# Shaping a minibinder against an actinomycete oxidoreductase

Our target is an oxidoreductase from Actinomycetes: MGLFSRRRRGAAATPADAPTGREARAETLAYLREFVATRVGVEAYVEPRTNVTPTTLMLVATDGEWTRRKVPDERAAAALARDLQIPVYDVQRTGYPQRVRDWNARQRIERQRRAAERA

We start from this minibinder: GEEEEGEEVSEAAIERVVREIRRTLQEMRREAAVLDPDEVRMEVREVLRKNPGAKLEYVITEKKILYVKDRRGRTWLRYNLKKPQ

Folding the sequences together gives this model.
């Protein structure tokens, strides 16, 4: 099986082109599967669509590290969480977990340290 | 300057806040930036969720401090875009 089943082989379509809906969903699922497989205790949070933002699915690991991907709608978000076999929450009902805030704070400190080292 | 200092914050305005922060970070150079715009998006959504229907306003000062305040003057978010909180 390996990684070849996730990509076209040979002289397939260029990676620079925007993938089609199926290809975009497949790439999103592959990325999110790797996130789940390499981290502990991943849970999902749906950020709802607004007039100016798309629906997104946000994955959060136990240590607070997170990633997010745009999805077509909340049904697609739920389907992805089901495929990933992780629980999914609606951020409007639950809010963001505190570990995300803590993670963001640690990343801010780290960015400042890197900036200060450049000086 | 800032033409819309004190702009009301709503779900429709969240992306504008994020764009303004990105512009500010570009002015500061990427490596000096301390705040991730996605973090701000999350925090603003939390404030709005806790205050449904509230009229919140935001401003980014010349010293690159983001404030999000309610109409009574209470500060809900304050971020120094150059330094950690």
């Amino acid at each position: 099986m390996g990684l070849f089943s996730r990509r076209r082989r040979g002289a397939a379509a260029t990676p620079a082109d925007a993938p089609t809906g199926r290809e975009a969903r497949a790439e999103t699922l592959a990325y999110l599967r790797e996130f789940v497989a390499t981290r502990v205790g991943v849970e999902a949070y749906v950020e709802p669509r607004t007039n100016v933002t798309p629906t997104t699915l946000m994955l959060v690991a136990t240590d607070g590290e997170w990633t997010r991907r745009k999805v077509p709608d909340e049904r697609a978000a739920a389907a992805l969480a089901r495929d990933l076999q992780i629980p999914v929450y609606d951020v409007q009902r639950t809010g963001y977990p505190q570990r995300v805030r803590d993670w963001n704070a640690r990343q801010r400190i780290e960015r400042q340290r890197r900036a200060a080292e450049r000086a | 300057g800032e033409e819309e200092e004190g702009e009301e914050v709503s779900e429709a305005a969240i992306e504008r806040v994020v764009r303004e922060i990105r512009r500010t970070l570009q002015e500061m150079r990427r490596e000096a930036a301390v705040l991730d715009p996605d973090e701000v998006r999350m925090e603003v959504r939390e404030v709005l969720r806790k205050n449904p229907g509230a009229k919140l306003e935001y401003v980014i000062t010349e010293k690159k401090i983001l404030y999000v305040k309610d109409r009574r003057g209470r500060t809900w978010l304050r971020y120094n875009l150059k330094k950690p909180q």

Every structure and outcome here is a computed prediction, not an experimental measurement.

## The loop and the second helix

We begin with V34D, in the loop between the binder's first two helices. Val34 rests against the target's Gln112 and makes a backbone hydrogen bond to its Arg111. Relative to the starting design, predicted binding deteriorates. The variant cannot be placed reliably, so we have no new contacts to read, but a carboxylate may be costly where valine offers a nonpolar surface. The starting sequence remains our working design, the best so far.

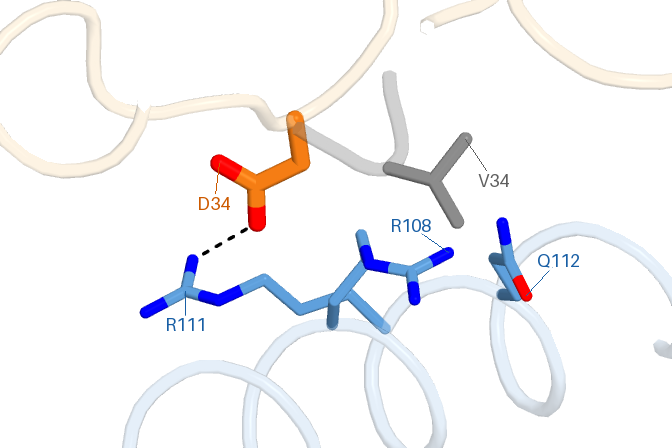
V34D near target Arg108, Arg111 and Gln112, with the old side chain in gray, the new one in orange and target residues in blue. In every panel, a dashed line is a polar contact in that particular model; some don't hold up in repeat predictions, and the text doesn't count them.

Next comes R45F/E46M, on the binder's second helix. Arg45 forms a salt bridge with target Glu47 and touches Tyr96, while sitting near the like-charged Arg68. Glu46 lies against target Gly95 and Tyr96, hydrogen bonding to the tyrosine's backbone. Judged against the working design, the pair confers greatly improved predicted binding.

Phe45 now covers target Val91, Gln92 and Tyr96, and Met46 spans Gly95, Tyr96 and Arg101. Elsewhere, binder Glu11 gains a hydrogen bond to target Gln92, binder Arg49 bonds to the backbone of target Arg93, and binder Tyr79 meets target Arg108. The surface around Tyr96 probably prefers nonpolar partners, which shed water more cheaply than charged ones. We cannot divide the credit, and both mutations go forward.

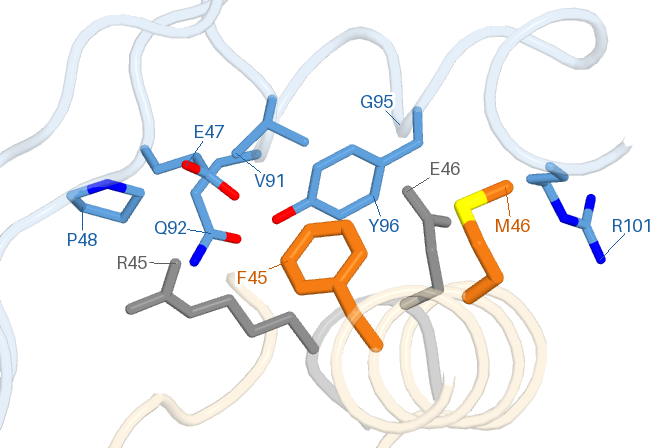
R45F/E46M among target Glu47, Val91, Gln92, Gly95, Tyr96 and Arg101.

Back in the loop, A33P replaces an alanine that has no steady contact with the target. Owing to this mutation, the complex is predicted to weaken sharply, and no dependable pose emerges. Proline restricts the backbone and removes its amide hydrogen, so it may deny the loop a shape it needs. We keep alanine.

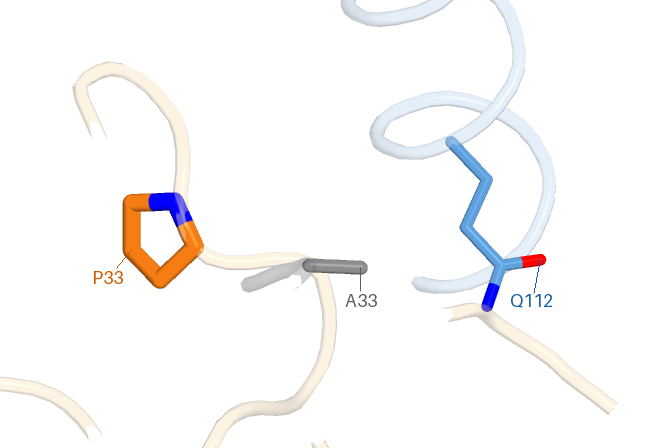
A33P near target Gln112, with the variant overlaid on the earlier pose.

Now consider F45A/M46F. Binder Phe45 touches target Val91, Gln92 and Tyr96, while binder Met46 touches Gly95, Tyr96 and Arg101. Relative to the working design, modelled binding deteriorates. Ala45 retains only target Tyr96, and Phe46 meets Tyr96, Pro97, Gln98 and Arg101. Binder Asp38 adds packing against target Arg68, but binder Glu11 loses its hydrogen bond. Alanine may be too small, or the ring may fit poorly in methionine's place. Neither is kept.

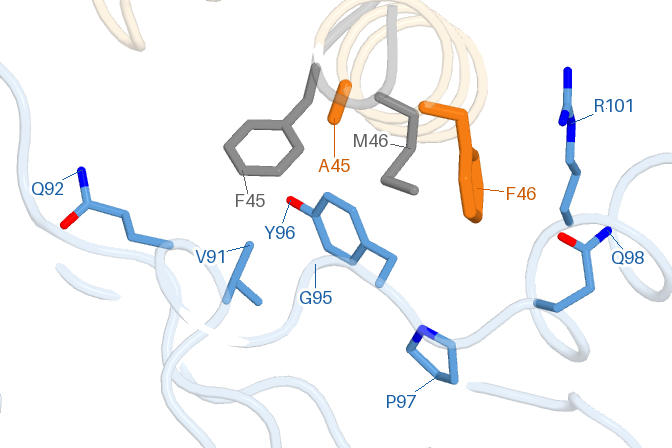
F45A/M46F beside target Val91, Gln92, Tyr96, Pro97, Gln98 and Arg101.

With D38I we move to an aspartate earlier in the same helix, which leans on target Trp66 and forms a salt bridge with Arg68. Judged against the working design, the mutation confers essentially no change in predicted binding. Ile38 keeps the tryptophan contact without the salt bridge. At target Gln92, the hydrogen bond from binder Glu11 disappears, and binder Arg49 bonds to the backbone. The charge at position 38 seems dispensable, but with nothing gained, Asp38 stays.

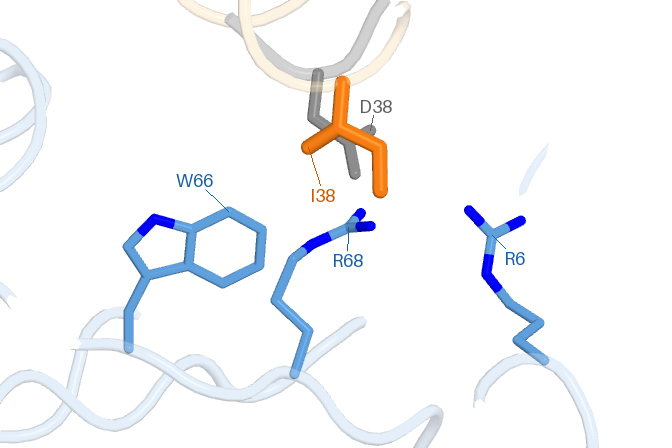
D38I with target Trp66 and Arg68.

The next step is M42W/N80K. Binder Met42 nestles among target Trp66, Tyr96 and Val100, while Asn80, on the binder's third strand, only grazes target Gln112. Owing to the pair, the modelled complex weakens severely, and the binder's placement becomes uncertain. I suspect tryptophan is too bulky for the space methionine fills, although the lysine could also contribute. We drop both.

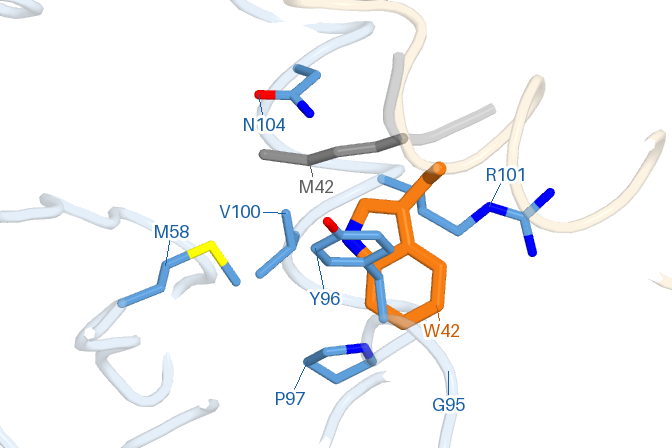
M42W overlaid on the earlier pose, among target Met58, Tyr96, Val100 and Asn104.

## The strands and the patch around target Tyr96

K64D reverses a charge on the binder's second strand, where Lys64 has no lasting contact with the target. Relative to the working design, predicted binding improves greatly. Asp64 makes no lasting contact either, yet the pose shifts. On the binder's first helix, Met28 reaches target Arg108, while Glu31 forms a salt bridge with that arginine and touches target Ile109. Binder Glu11, Glu15 and Tyr79 lose their respective contacts with target Gln92, Val52 and Arg108.

Direct contacts at position 64 do not explain this result. Perhaps a more negative binder suits this arginine-rich site. K64D joins the working design.

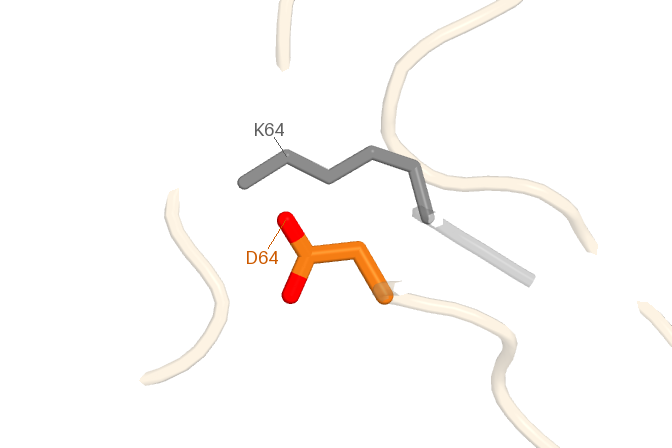
K64D, with the old binder overlaid on the new pose and no target residue near enough to draw.

We return to the second helix for R49S. Arg49 hydrogen bonds to the backbone of target Gln92 and Arg93 and lies along Thr94 and Gly95. Judged against the working design, the mutation confers greatly diminished predicted binding, with no trustworthy pose to inspect. Serine is probably too short to reach the backbone groups that arginine engages, so Arg49 stays.

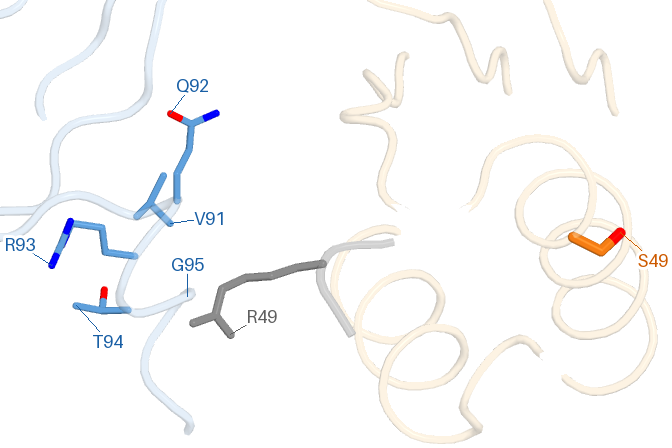
R49S overlaid on the earlier pose, beside target Gln92, Arg93, Thr94 and Gly95.

What about F45V? The binder's phenylalanine covers target Val91, Gln92 and Tyr96. With valine in its place, the complex is predicted to hold about as well as before. Val45 touches only Tyr96, which suggests that a modest nonpolar contact is enough here and an aromatic ring is optional. The working design retains Phe45.

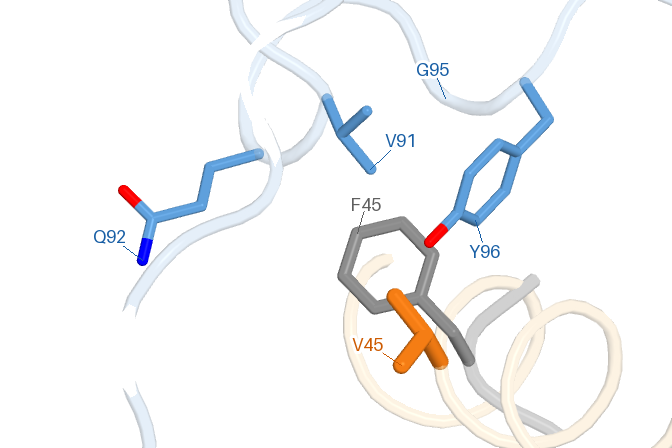
F45V facing target Val91, Gln92, Gly95 and Tyr96.

Next door, M46L changes the methionine that lies across target Gly95 and Tyr96. Relative to the working design, computed binding deteriorates sharply, and the variant finds no reliable pose. Both side chains are nonpolar and similar in size, so shape is the likely issue. Slender, flexible methionine may settle against the target's backbone where branched leucine cannot. We keep Met46.

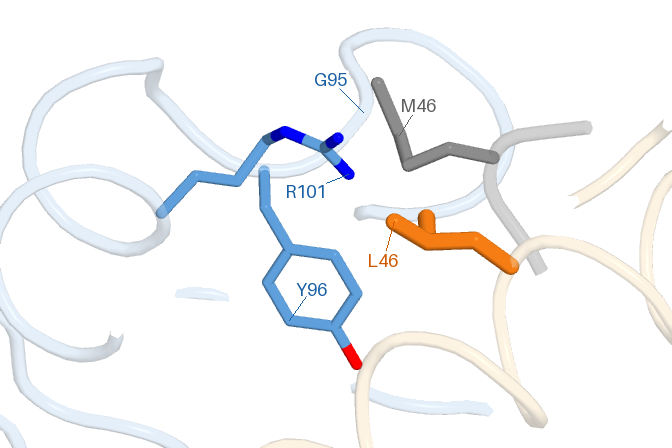
M46L against target Gly95, Tyr96 and Arg101.

On the binder's first strand, V59M alters a valine that touches target Val52. Judged against the working design, it confers no appreciable change in predicted binding. Met59 only brushes Val52, so this contact probably contributes little. Valine stays.

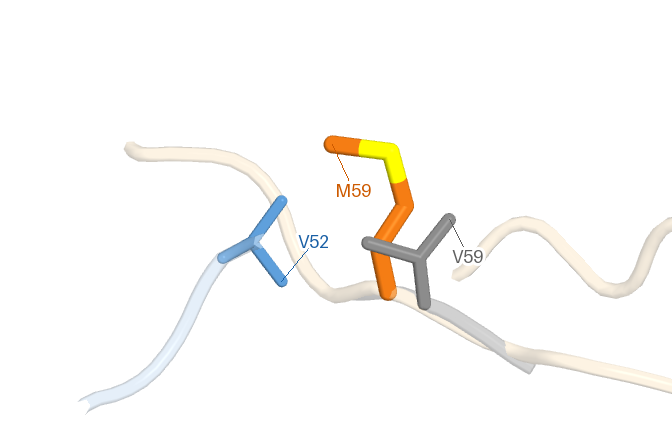
V59M beside target Val52.

## The two helices and the surface from target Tyr96 to Arg111

E31V/E39Y changes a glutamate on each binder helix. Glu31 forms a salt bridge with target Arg108 and touches Ile109. Glu39 pairs with target Arg108 and Arg111 and rests on Asn104. Owing to these mutations, the predicted complex weakens greatly, and its arrangement is no longer well defined. The likely cost is the loss of acidic partners for the arginines, though this step cannot tell us which glutamate matters more. Both are retained.

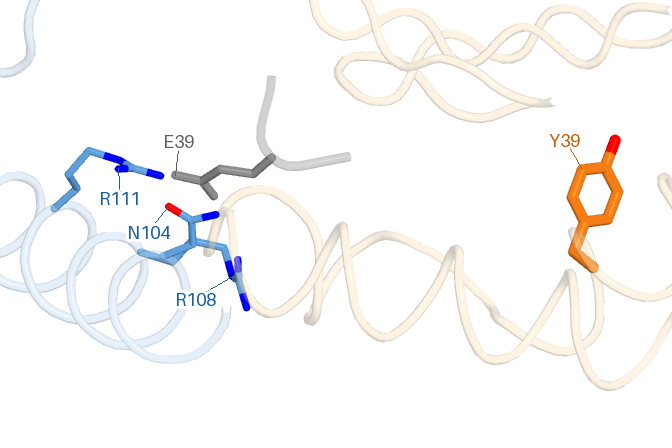
E39Y overlaid on the earlier pose, with target Asn104, Arg108 and Arg111.

F45R/M46E restores the starting residues at these positions, now with Asp64 present in the binder. Phe45 currently contacts target Val91, Gln92 and Tyr96, and Met46 contacts Gly95 and Tyr96. Relative to the working design, predicted binding deteriorates steeply.

Arg45 pairs with target Glu47 and touches Val91 and Tyr96, Glu46 lies on target Gly95 and Tyr96, and both hydrogen bond to that tyrosine. The pose also shifts. Binder Met28 and Glu31 lose their hold around target Arg108, while binder Glu11 and Glu15 settle on the target's Thr50 and Val52 region. Apparently the added polar bonds do not repay the cost of covering this patch with charges. Phe45 and Met46 stay.

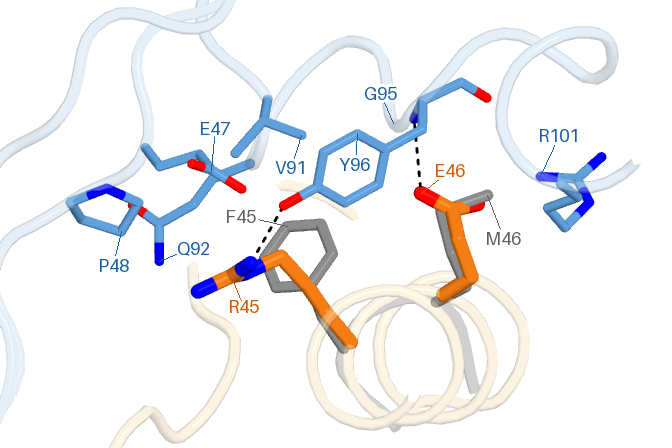
F45R/M46E among target Glu47, Val91, Gln92, Gly95, Tyr96 and Arg101.

Now we take E39I alone, replacing the glutamate that bridges to target Arg108 and Arg111 and touches Asn104. Judged against the working design, it confers much poorer predicted binding. Ile39 still touches Asn104, but the salt bridges are gone. Binder Met28 also slips off target Arg108, and binder Glu31 off Ile109. Since the local packing survives, charge is probably what matters here. We keep Glu39.

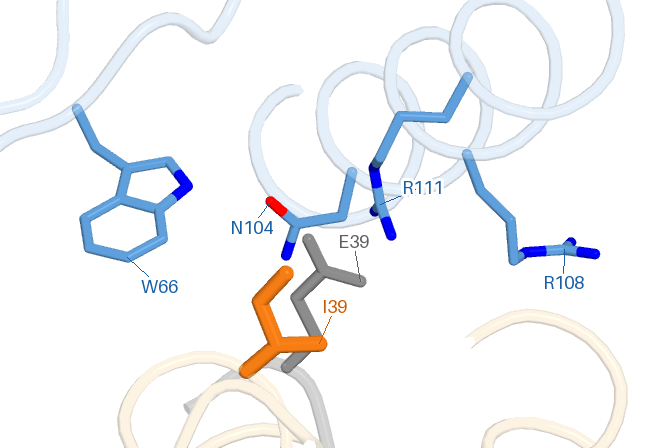
E39I near target Trp66, Asn104, Arg108 and Arg111.

E31D shortens the binder side chain that pairs with target Arg108 and touches Ile109. Owing to this mutation, the complex is predicted to strengthen. Asp31 keeps those interactions and also packs against Arg108, while binder Met28 gains a backbone hydrogen bond to the same arginine. The shorter acid may let the first helix sit more snugly without giving up its charge. We carry E31D forward.

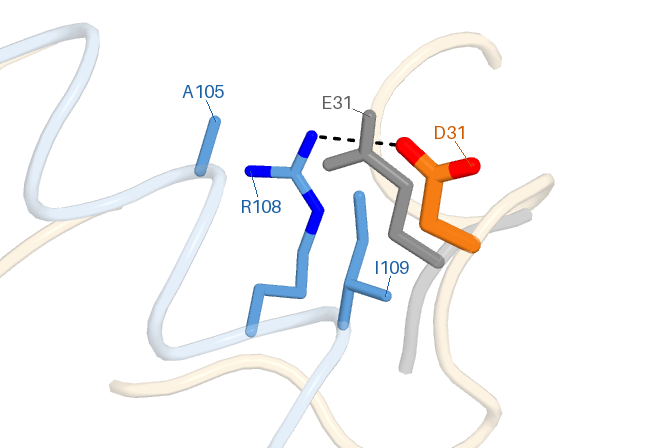
E31D with target Ala105, Arg108 and Ile109.

## The loop and its flanking helices

Our next step is A33D/E43Y. In the working design, Ala33 now makes a backbone hydrogen bond to target Gln112, and Glu43 forms a salt bridge with target Arg101. Relative to that design, modelled binding deteriorates. Asp33 keeps the backbone bond and adds hydrogen bonding and packing with Gln112, while Tyr43 simply leans on Arg101. Binder Met46 loses target Arg101, and binder Arg49 trades packing on target Thr94 for Gln92. The missing salt bridge is a plausible cause, but neither mutation is tested alone, and neither is kept.

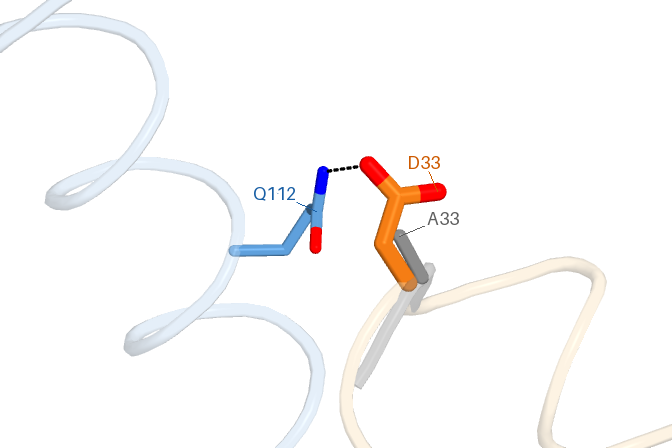
A33D beside target Gln112.

In A32Y/M46K, the loop's alanine starts out against target Arg108, and the methionine against target Gly95, Tyr96 and Arg101. Judged against the working design, the pair confers drastically reduced predicted binding and leaves no credible pose. Tyrosine may crowd the loop, or lysine may bring an unwelcome positive charge near Arg101. We discard both.

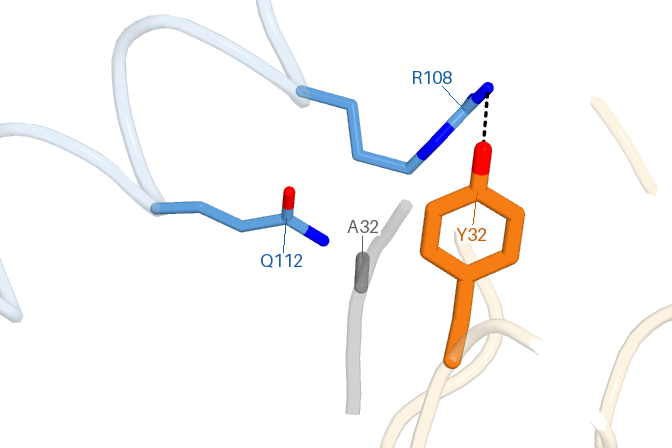
A32Y near target Arg108 and Gln112.

E39K reverses the charge of the glutamate that now rests on target Asn104 and Arg108 and forms a salt bridge with the latter. Owing to this mutation, the modelled complex weakens greatly, and the binder cannot be placed with confidence. Lysine would probably repel the arginine, and like isoleucine and tyrosine, it removes the negative charge. Glu39 stays.

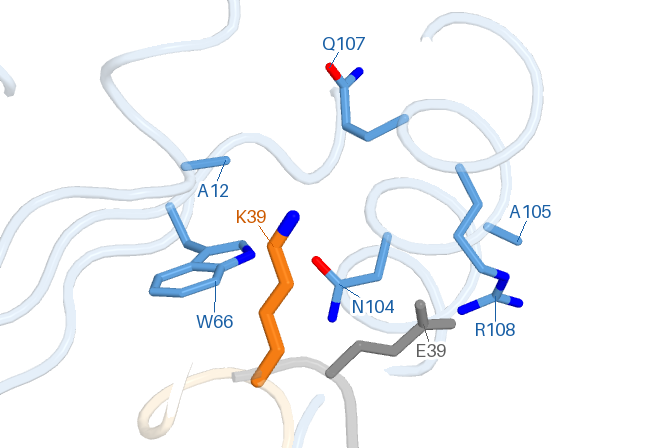
E39K among target Trp66, Asn104, Ala105, Gln107 and Arg108.

A12E puts an acid early in the binder's first helix, where Ala12 makes no persistent contact with the target. Relative to the working design, predicted binding is essentially unchanged. Glu12 finds no steady partner either, which suggests that extra negative charge does not help everywhere. We keep alanine.

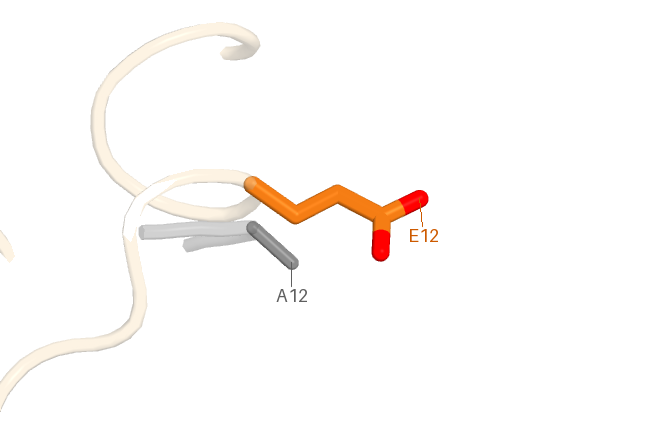
A12E, with no target residue close enough to be shown.

## The interface as a whole

The best design overall carries E31D/R45F/E46M/K64D. It is predicted to bind far better than the starting design, and its interface is modelled with confidence.

Here is its sequence: GEEEEGEEVSEAAIERVVREIRRTLQEMRRDAAVLDPDEVRMEVFMVLRKNPGAKLEYVITEKDILYVKDRRGRTWLRYNLKKPQ

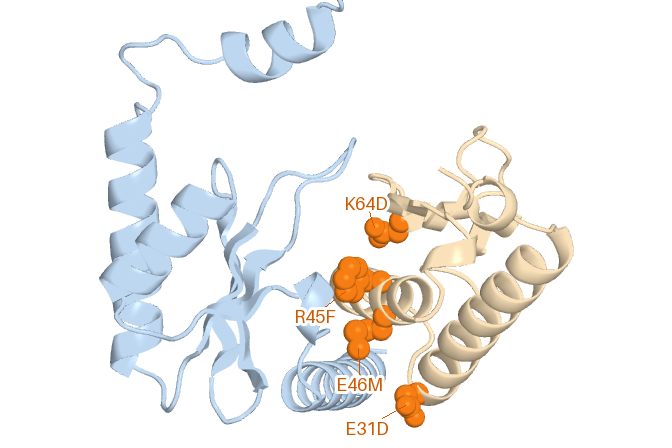
The final complex, with the target in pale blue, the binder in pale orange and the side chains changed from the start as orange spheres.

So what does this target want from a binder? Around its Tyr96, the predictions favor a nonpolar helical face built from binder positions 42, 45 and 46. Position 45 accepts phenylalanine or valine, whereas position 46 prefers methionine even over leucine. Met42 fits among target Met58, Trp66, Tyr96 and Val100, though its only replacement comes in a double mutation. Beside this face, binder Arg49 supplies a long hydrogen bond donor to the target's backbone.

Around the target's Arg108, the predictions favor acids: glutamate at binder position 39, and aspartate over glutamate at 31. Binder Glu43 opposite target Arg101 also looks useful, on less direct evidence. Binder Asp64 is favored without any steady contact, while positions 12, 38 and 59 tolerate the mutations tried.

The predictions argue against restoring the charged pair at binder positions 45 and 46, removing the acid at 39, or cutting Arg49 down to serine. They also favor keeping proline out of position 33 and aspartate out of 34, in the binder loop whose backbone bonds to target Arg111 and Gln112. More tentatively, they discourage bulky aromatic side chains at binder positions 32 and 42.